# Mutating a nanobody against a Bacillus DUF1653 protein

The target is a DUF1653 domain-containing protein from Bacillus.

Target sequence: MVTCTSIINRKNIVFGVIALPVTEFTGDFVDLRENLVAQDAHTPDGEAIREVRLYCYKGVVFIDREKPHVIYQAEVDYGTDKVWAREVDEFFGMQKLPSGELVKRFVMIETNK

Starting nanobody, numbered sequentially along the chain: QVQLVETGGGSVQAGDSLTLSCAASERIFNADFMGWYRQVPGKEREPVAALFRDSGTTNYADSVEGRFTISRDNAKNTMYLRMSSLKPEDTAVYYCAAVEFDRLGQRTDYWGQGTQVTVSS

Co-folded model of the target and the binder:
Amino acid sequence: MVTCTSIINRKNIVFGVIALPVTEFTGDFVDLRENLVAQDAHTPDGEAIREVRLYCYKGVVFIDREKPHVIYQAEVDYGTDKVWAREVDEFFGMQKLPSGELVKRFVMIETNK
Amino acid sequence: QVQLVETGGGSVQAGDSLTLSCAASERIFNADFMGWYRQVPGKEREPVAALFRDSGTTNYADSVEGRFTISRDNAKNTMYLRMSSLKPEDTAVYYCAAVEFDRLGQRTDYWGQGTQVTVSS
Repeated sequence: MVTCTSIINRKNIVFGVIALPVTEFTGDFVDLRENLVAQDAHTPDGEAIREVRLYCYKGVVFIDREKPHVIYQAEVDYGTDKVWAREVDEFFGMQKLPSGELVKRFVMIETNK
Repeated sequence: QVQLVETGGGSVQAGDSLTLSCAASERIFNADFMGWYRQVPGKEREPVAALFRDSGTTNYADSVEGRFTISRDNAKNTMYLRMSSLKPEDTAVYYCAAVEFDRLGQRTDYWGQGTQVTVSS
């Protein structure tokens, strides 16, 4: 029995899973199990949102992409199975606001429990 | 109906090369991943190589890594297994396979009929 675990919380940015690219998979591919289908945060503008398969192997999540991805859930979707996949480098990277200011794309925030 | 067709098997000598082909319908060719398995009579079918649809990532069994190469030609809906430095222990029936998962995560496997590869010492 293979189980993947995700953590959903009130934080805007992470449900606690990093998916490794299938390039790092070294097990027997017959033992891969489906996990979730994620929405590809890198879908080009103007295209229907691409979906990407997540796999589970001995508690590790893999993604059919070439780079590691953060698997996260938007706050509006908490409690559902709708999740996003975003490359780790972009998730923790900077973005430019319309004002021209550079800010981190996501920041960790503390929540009151 | 058969939706996967292997060709290219045959008899060769140790050290030779062979290339197997697997032709698929367009729908099956776009499954989540495709691969090659092999079976020696009296043994379980074993994985040889896999090719993931989106990334193009390849994965190989330890016994064939460095000698076999899996690839695909999207224009022809055909997957290949190039086998080099063949050894007598590579003798088997080779099957191509495609694996798809539906939106509920249910797995369906599609298999070809198999092609014999025989490697003599």

All structures and binding changes described here are computational predictions rather than experimental observations.

## The three CDR loops

The first mutant combines Asp32Glu in CDR1, Asn59Thr in CDR2 and Asp102Tyr in CDR3, and computed binding goes down. In the starting nanobody, which serves as the reference, Asp32 forms a salt bridge with target Arg53, Asn59 hydrogen-bonds to the backbone of target Phe25, and Asp102 only grazes that same arginine. The mutant cannot be placed reliably on the target, so the loss cannot be traced to one mutation.

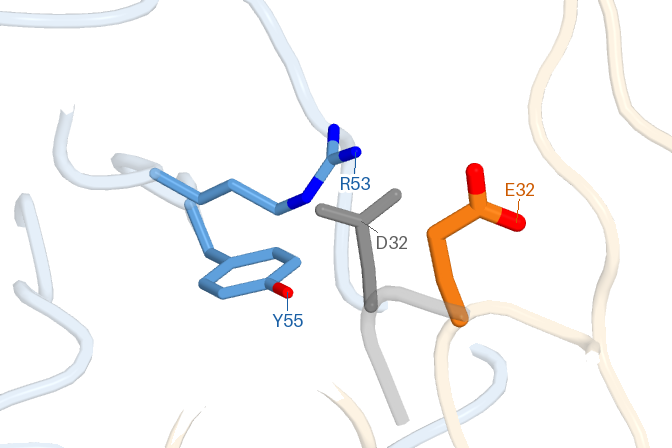
Asp32Glu near target Arg53 and Tyr55, with the old side chain in gray, the new one in orange and target residues in blue. In every panel, a dashed line is a polar contact in that particular model; the text follows the consensus of the predictions, so the two can differ.

Thr57Ala, in CDR2, is predicted to boost binding. Threonine rests against target Val22 and Thr23, and alanine reaches both with only a methyl group, although binder Phe52 loses touch with target Asp64. The hydroxyl and branch of threonine appear unnecessary here, and a smaller residue may sit more easily against this helix. The mutant becomes the reference.

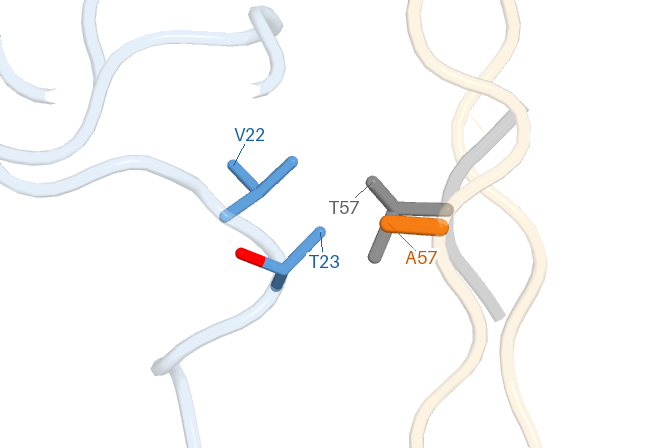
Thr57Ala beside target Val22 and Thr23.

With Asp54Glu and Ser55Asn in CDR2 and Arg103Lys in CDR3, the predicted effect is strongly negative. In the reference, binder Asp54 and Ser55 hydrogen-bond to target Asp64, while binder Asp54 and Arg103 form salt bridges with target Arg65 and Glu51, respectively. No dependable model of the mutant complex emerges. Every charge is preserved, which suggests that side-chain length and shape matter somewhere in this set.

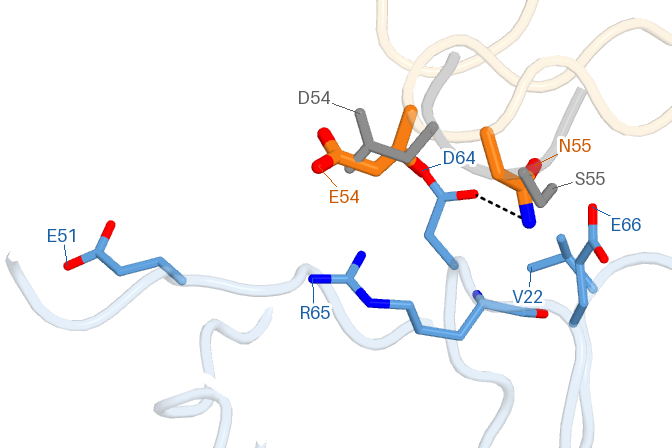
Asp54Glu and Ser55Asn, with target Val22, Glu51, Asp64, Arg65 and Glu66.

## CDR3 and the target stretch from Val30 to Glu34

Computed binding goes up with Arg107Gln. The binder's arginine hydrogen-bonds to the backbone of target Val30 and Leu32, but holds a positive charge close to target Arg33. Glutamine keeps the bond to Val30 and replaces the likely repulsion with a hydrogen bond to Arg33, a plausible source of the gain. In the framework, binder Tyr37 trades its contact with target Phe29 for a hydrogen bond and packing with target Asp28. This mutant, carrying Ala57 and Gln107, is the new reference.

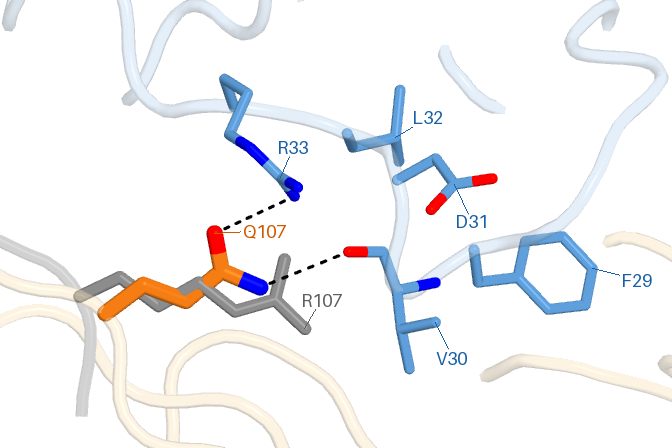
Arg107Gln alongside target residues Phe29 to Arg33.

Gly105Ser leaves predicted binding essentially unchanged. The glycine just brushes target Glu34, and serine finds no lasting partner, so the added hydroxyl seems to have little to do. The reference stays the same.

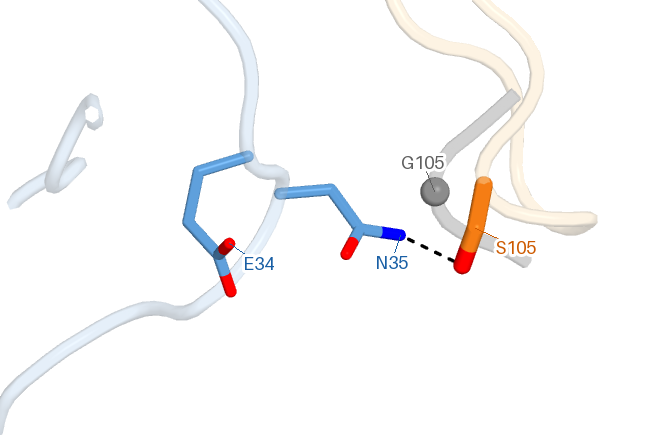
Gly105Ser near target Glu34 and Asn35.

Asp109Tyr is predicted to diminish binding sharply. Both side chains lie against target Val30, and tyrosine even adds a hydrogen bond to its backbone. Elsewhere, however, binder Asp32, Tyr37 and Ala57 lose their packing with target Arg53, Asp28 and Glu66, respectively, as Tyr37 returns to target Phe29. The large ring may shift the whole nanobody, gaining a local bond at the expense of the overall fit.

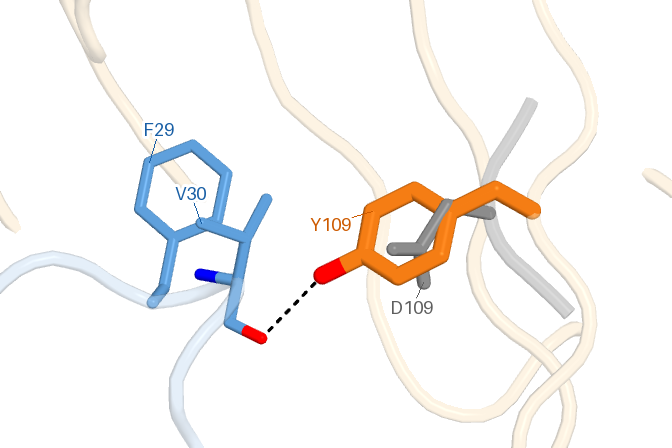
Asp109Tyr beside target Phe29 and Val30.

## CDR2 and its surroundings

For Ser55Pro, computed binding goes down steeply. Serine hydrogen-bonds to target Asp64 through both backbone and side chain, and nestles against Asp64 and Arg65. Proline keeps the packing but, with neither an amide hydrogen nor a hydroxyl, loses the bonds. Binder Ala57 also leaves target Glu66, so the rigid ring may be distorting the turn as well.

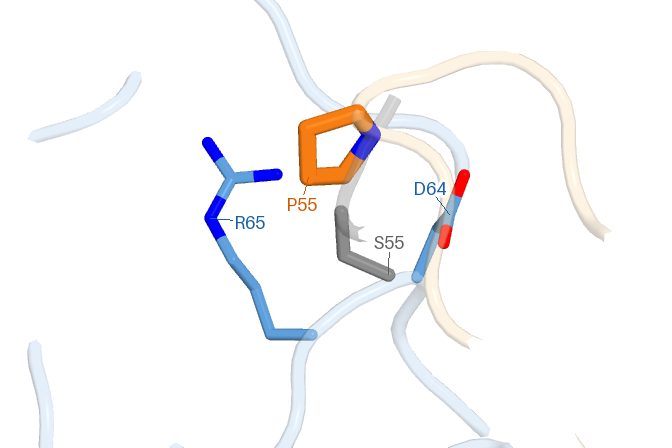
Ser55Pro against target Asp64 and Arg65.

The next mutant carries Asp54Gly, Ser55Lys and Gly105Ser, and its predicted effect is negative. Binder Gly54 keeps the backbone bond to target Asp64 and removes a negative charge from beside it. Binder Lys55, though, gives up the hydrogen bonds of serine and brings a positive charge near target Arg50 and Arg65, while Ser105 remains marginal. The lysine is a reasonable suspect, but this mutant does not isolate it.

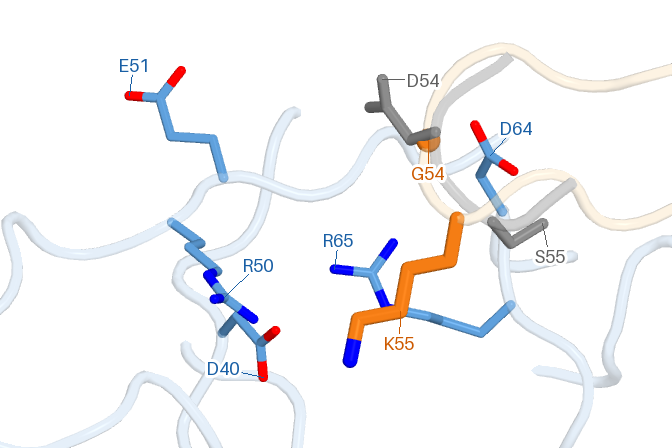
Ser55Lys and Asp54Gly, with target Asp40, Arg50, Glu51, Asp64 and Arg65.

Ala50Ile is predicted to diminish binding greatly. Alanine and isoleucine both meet the ring of target Phe29, but in the mutant, binder Asn59 loses a hydrogen bond to the backbone of target Val22, and binder Asp32 and Ala57 lose packing contacts. There is probably little spare room here, so a larger hydrophobic group props the surfaces apart.

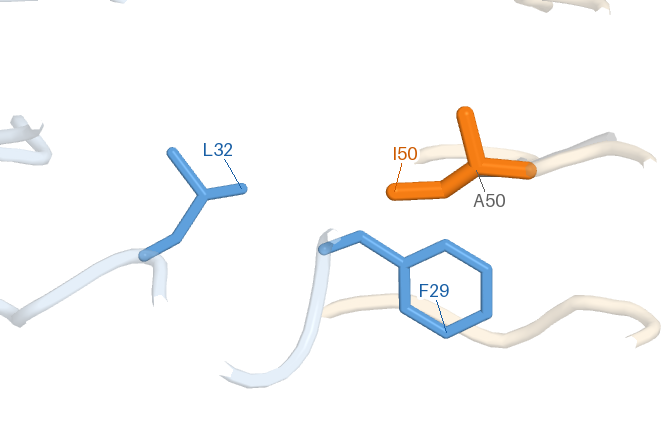
Ala50Ile next to target Phe29 and Leu32.

Computed binding also goes down with Ser55Thr. Threonine preserves the hydrogen bonds to target Asp64 and extends its packing to target Glu66. Meanwhile, binder Ala57 loses Glu66, and binder Tyr37 and Asn59 lose bonds to the target backbone at Val30 and Val22. The extra methyl group seems to unsettle the neighbouring contacts even though the hydroxyl still does its job.

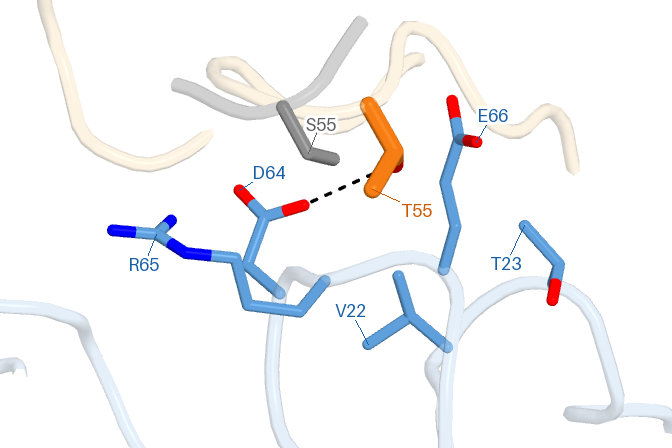
Ser55Thr among target Val22, Thr23, Asp64, Arg65 and Glu66.

The predicted effect of Thr58Lys is neutral. Either residue makes only glancing contact with target Thr23, which probably explains why the added length and charge matter so little. The mutation is not kept.

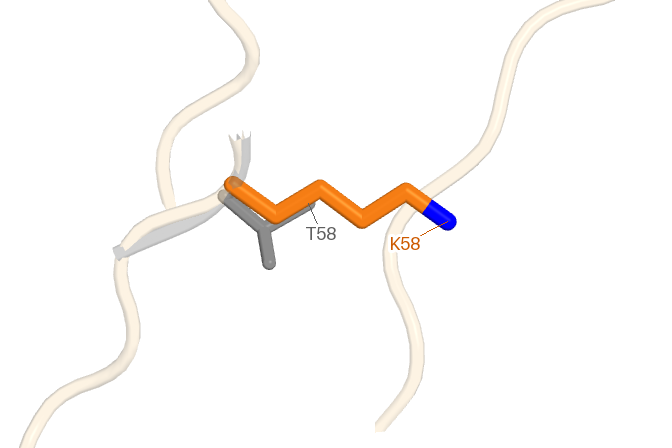
Thr58Lys, with no target residue close enough to draw.

Combining Ala50Ser and Phe52Tyr with Val99Ile in CDR3 sends computed binding far down. In the reference, binder Ala50 touches target Phe29, binder Phe52 lies among target Val22, Leu32, Tyr55 and Asp64, and binder Val99 skims target Val30. The mutant has no trustworthy bound arrangement. Adding hydroxyls to a largely nonpolar patch could be costly, although the individual effects are unknown.

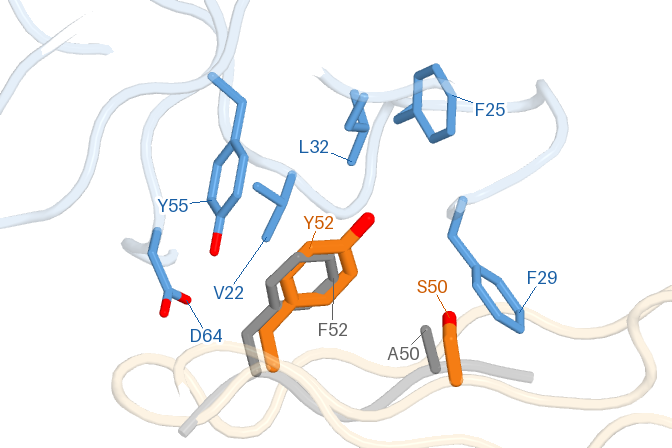
Phe52Tyr and Ala50Ser, with target Val22, Phe25, Phe29, Leu32, Tyr55 and Asp64.

A mutant with Asp32Pro and Phe33Gly in CDR1, plus Ser55Asp, has a strongly negative predicted effect. It removes the carboxylate that pairs with target Arg53, the ring that covers target Phe29, Leu32 and Tyr55, and the hydroxyl that bonds to target Asp64. Its position on the target is too uncertain to interpret, and any of these changes could be responsible.

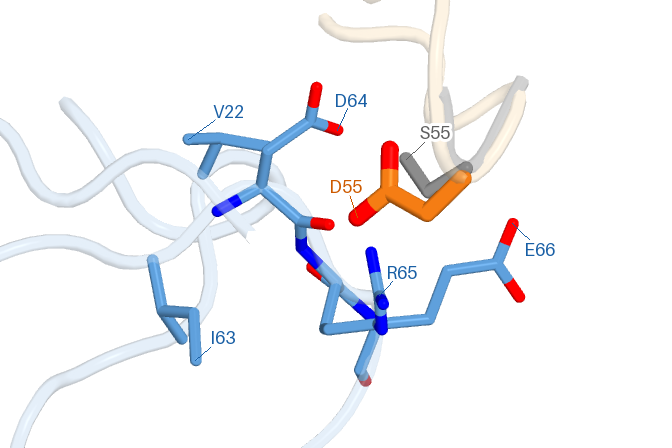
Ser55Asp in the mutant laid onto the earlier design's pose, with target Val22, Ile63, Asp64, Arg65 and Glu66.

Asp54Glu alone is predicted to diminish binding. The backbone bond to target Asp64 survives, and the longer side chain no longer holds its charge close to that residue. Yet binder Ala57 loses target Glu66, and at target Phe29 binder Tyr37 takes the place of Asn59. The local contacts do not explain the decline; the extra length may disturb how the loop sits.

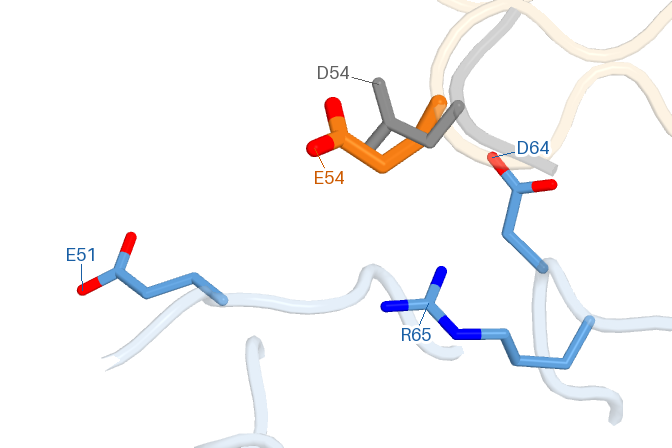
Asp54Glu near target Glu51, Asp64 and Arg65.

With Ser55Asp alone, computed binding drops heavily, and the complex again cannot be modelled with confidence. A carboxylate replaces the hydrogen-bond donor facing target Asp64, with target Glu66 nearby, so repulsion is a likely cause. This mutation could by itself account for the result of the triple mutant that contained it.

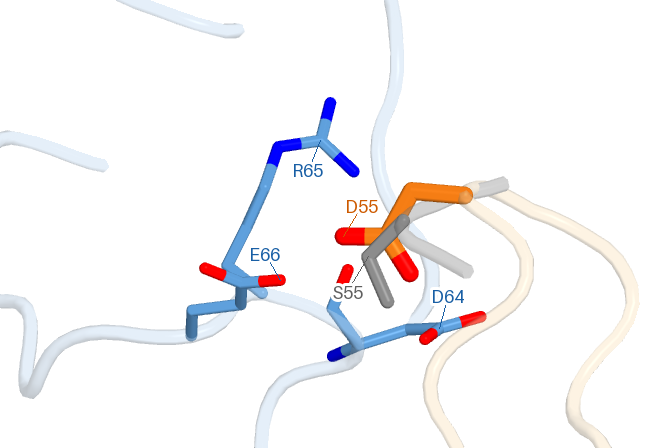
Ser55Asp beside target Asp64, Arg65 and Glu66.

Gly56Arg has a large negative effect on predicted binding. Glycine lies at the fringe of target Glu66, but arginine forms no salt bridge there, nor any other persistent contact. Binder Ala57 and Phe101 lose their packing with target Glu66 and Arg33. Glycine allows backbone angles that other residues disfavor, and the turn may depend on that freedom.

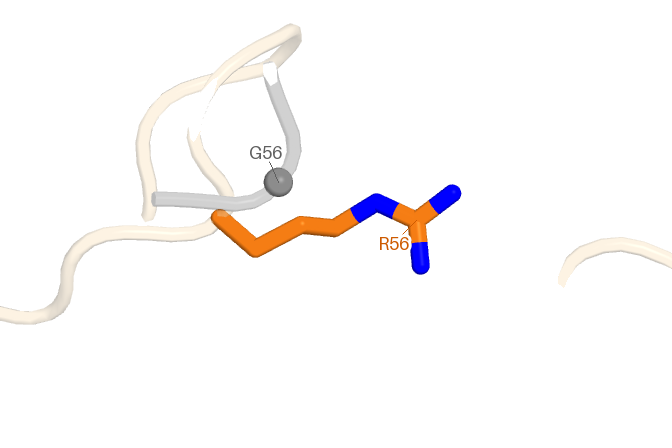
Gly56Arg, with no target residue within drawing range.

## CDR1 and the CDR2 turn

Gly35Ala in CDR1, together with Asp54Gly and Gly105Ser, is predicted to boost binding. Where binder Gly35 had no stable contact, alanine reaches target Phe29, and binder Tyr37 regains that ring too. Binder Gly54 retains the backbone bond to target Asp64 without the clash of charges, and Ser105 only grazes target Glu34. These changes apparently outweigh lost contacts from binder Phe52 to target Asp64 and from binder Asn59 to target Thr23. The serine was neutral alone, which points toward the other two mutations. All three enter the reference.

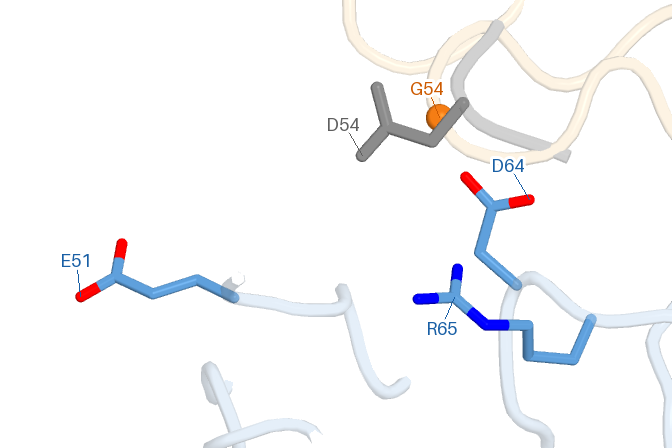
Asp54Gly with target Glu51, Asp64 and Arg65.

On this background, Ser55Lys leaves computed binding about level and is not kept. Lysine again forfeits the hydrogen bonds to target Asp64 and approaches target Arg50 and Arg65, but binder Phe52 and Asn59 recover the contacts just lost, perhaps in compensation. The serine's bonds are therefore not indispensable. This mutant differs from the earlier Lys55 mutant only by Gly35Ala and fares better, which suggests that the alanine makes a contribution of its own.

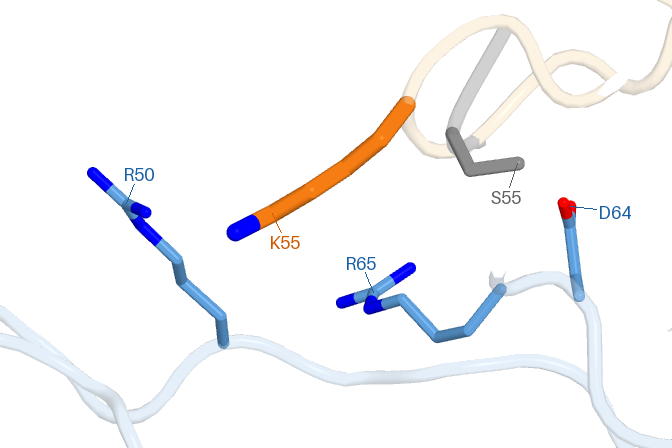
Ser55Lys near target Arg50, Asp64 and Arg65.

Ile28Thr, in CDR1, makes no appreciable difference to predicted binding. Neither side chain engages the target consistently, so a change in polarity has little to act on, and the reference stands.

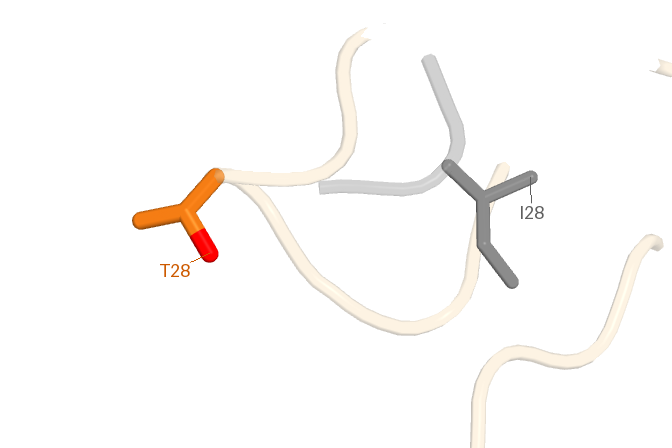
Ile28Thr with the old binder laid onto the new pose and no target residue near enough to show.

## The whole interface

The best design carries Gly35Ala, Asp54Gly, Thr57Ala, Gly105Ser and Arg107Gln. Its predicted binding is far better than that of the starting nanobody, and its modelled interface is moderately confident.

Final sequence: QVQLVETGGGSVQAGDSLTLSCAASERIFNADFMAWYRQVPGKEREPVAALFRGSGATNYADSVEGRFTISRDNAKNTMYLRMSSLKPEDTAVYYCAAVEFDRLSQQTDYWGQGTQVTVSS

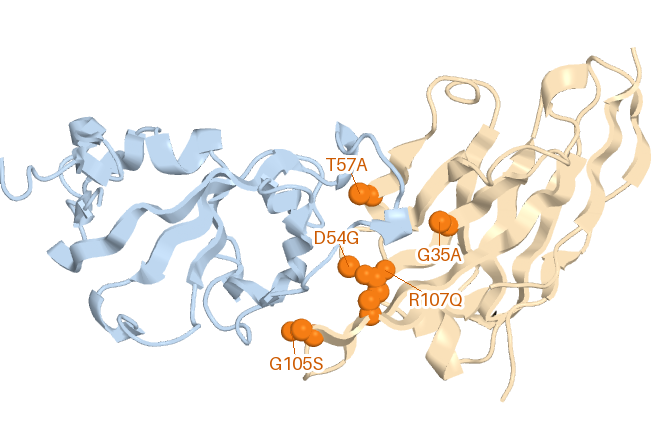
The final complex, with the target in pale blue, the binder in pale orange and the side chains that differ from the start as orange spheres.

## What the target asks of a binder

The predictions favor a close, largely nonpolar fit around target Phe29, Leu32 and Tyr55. Binder Phe33, Tyr37, Phe52 and Phe101 supply aromatic surfaces, while alanines at 35 and 50 meet Phe29 without crowding it. Polar contacts ring this core: binder Asp32 pairs with target Arg53, Tyr37 bonds to target Asp28, and Asn59 and Gln107 bond to the target backbone. Near target Arg33, neutral glutamine at 107 is preferred to arginine.

Facing target Asp64, Arg65 and Glu66, the predictions favor a compact CDR2 turn, with glycine at binder positions 54 and 56, serine at 55 and alanine at 57, though Gly54 was never tested alone. Lysine at 55 is tolerated in the final background, and the peripheral positions 28, 58 and 105 accept the substitutions tried with little effect.

The changes to avoid, on these predictions, are aspartate, proline or threonine at binder position 55, glutamate at 54, and bulky replacements at 50, 56 or 109. A new local contact appears to be worth little if the rest of the interface must shift to accommodate it.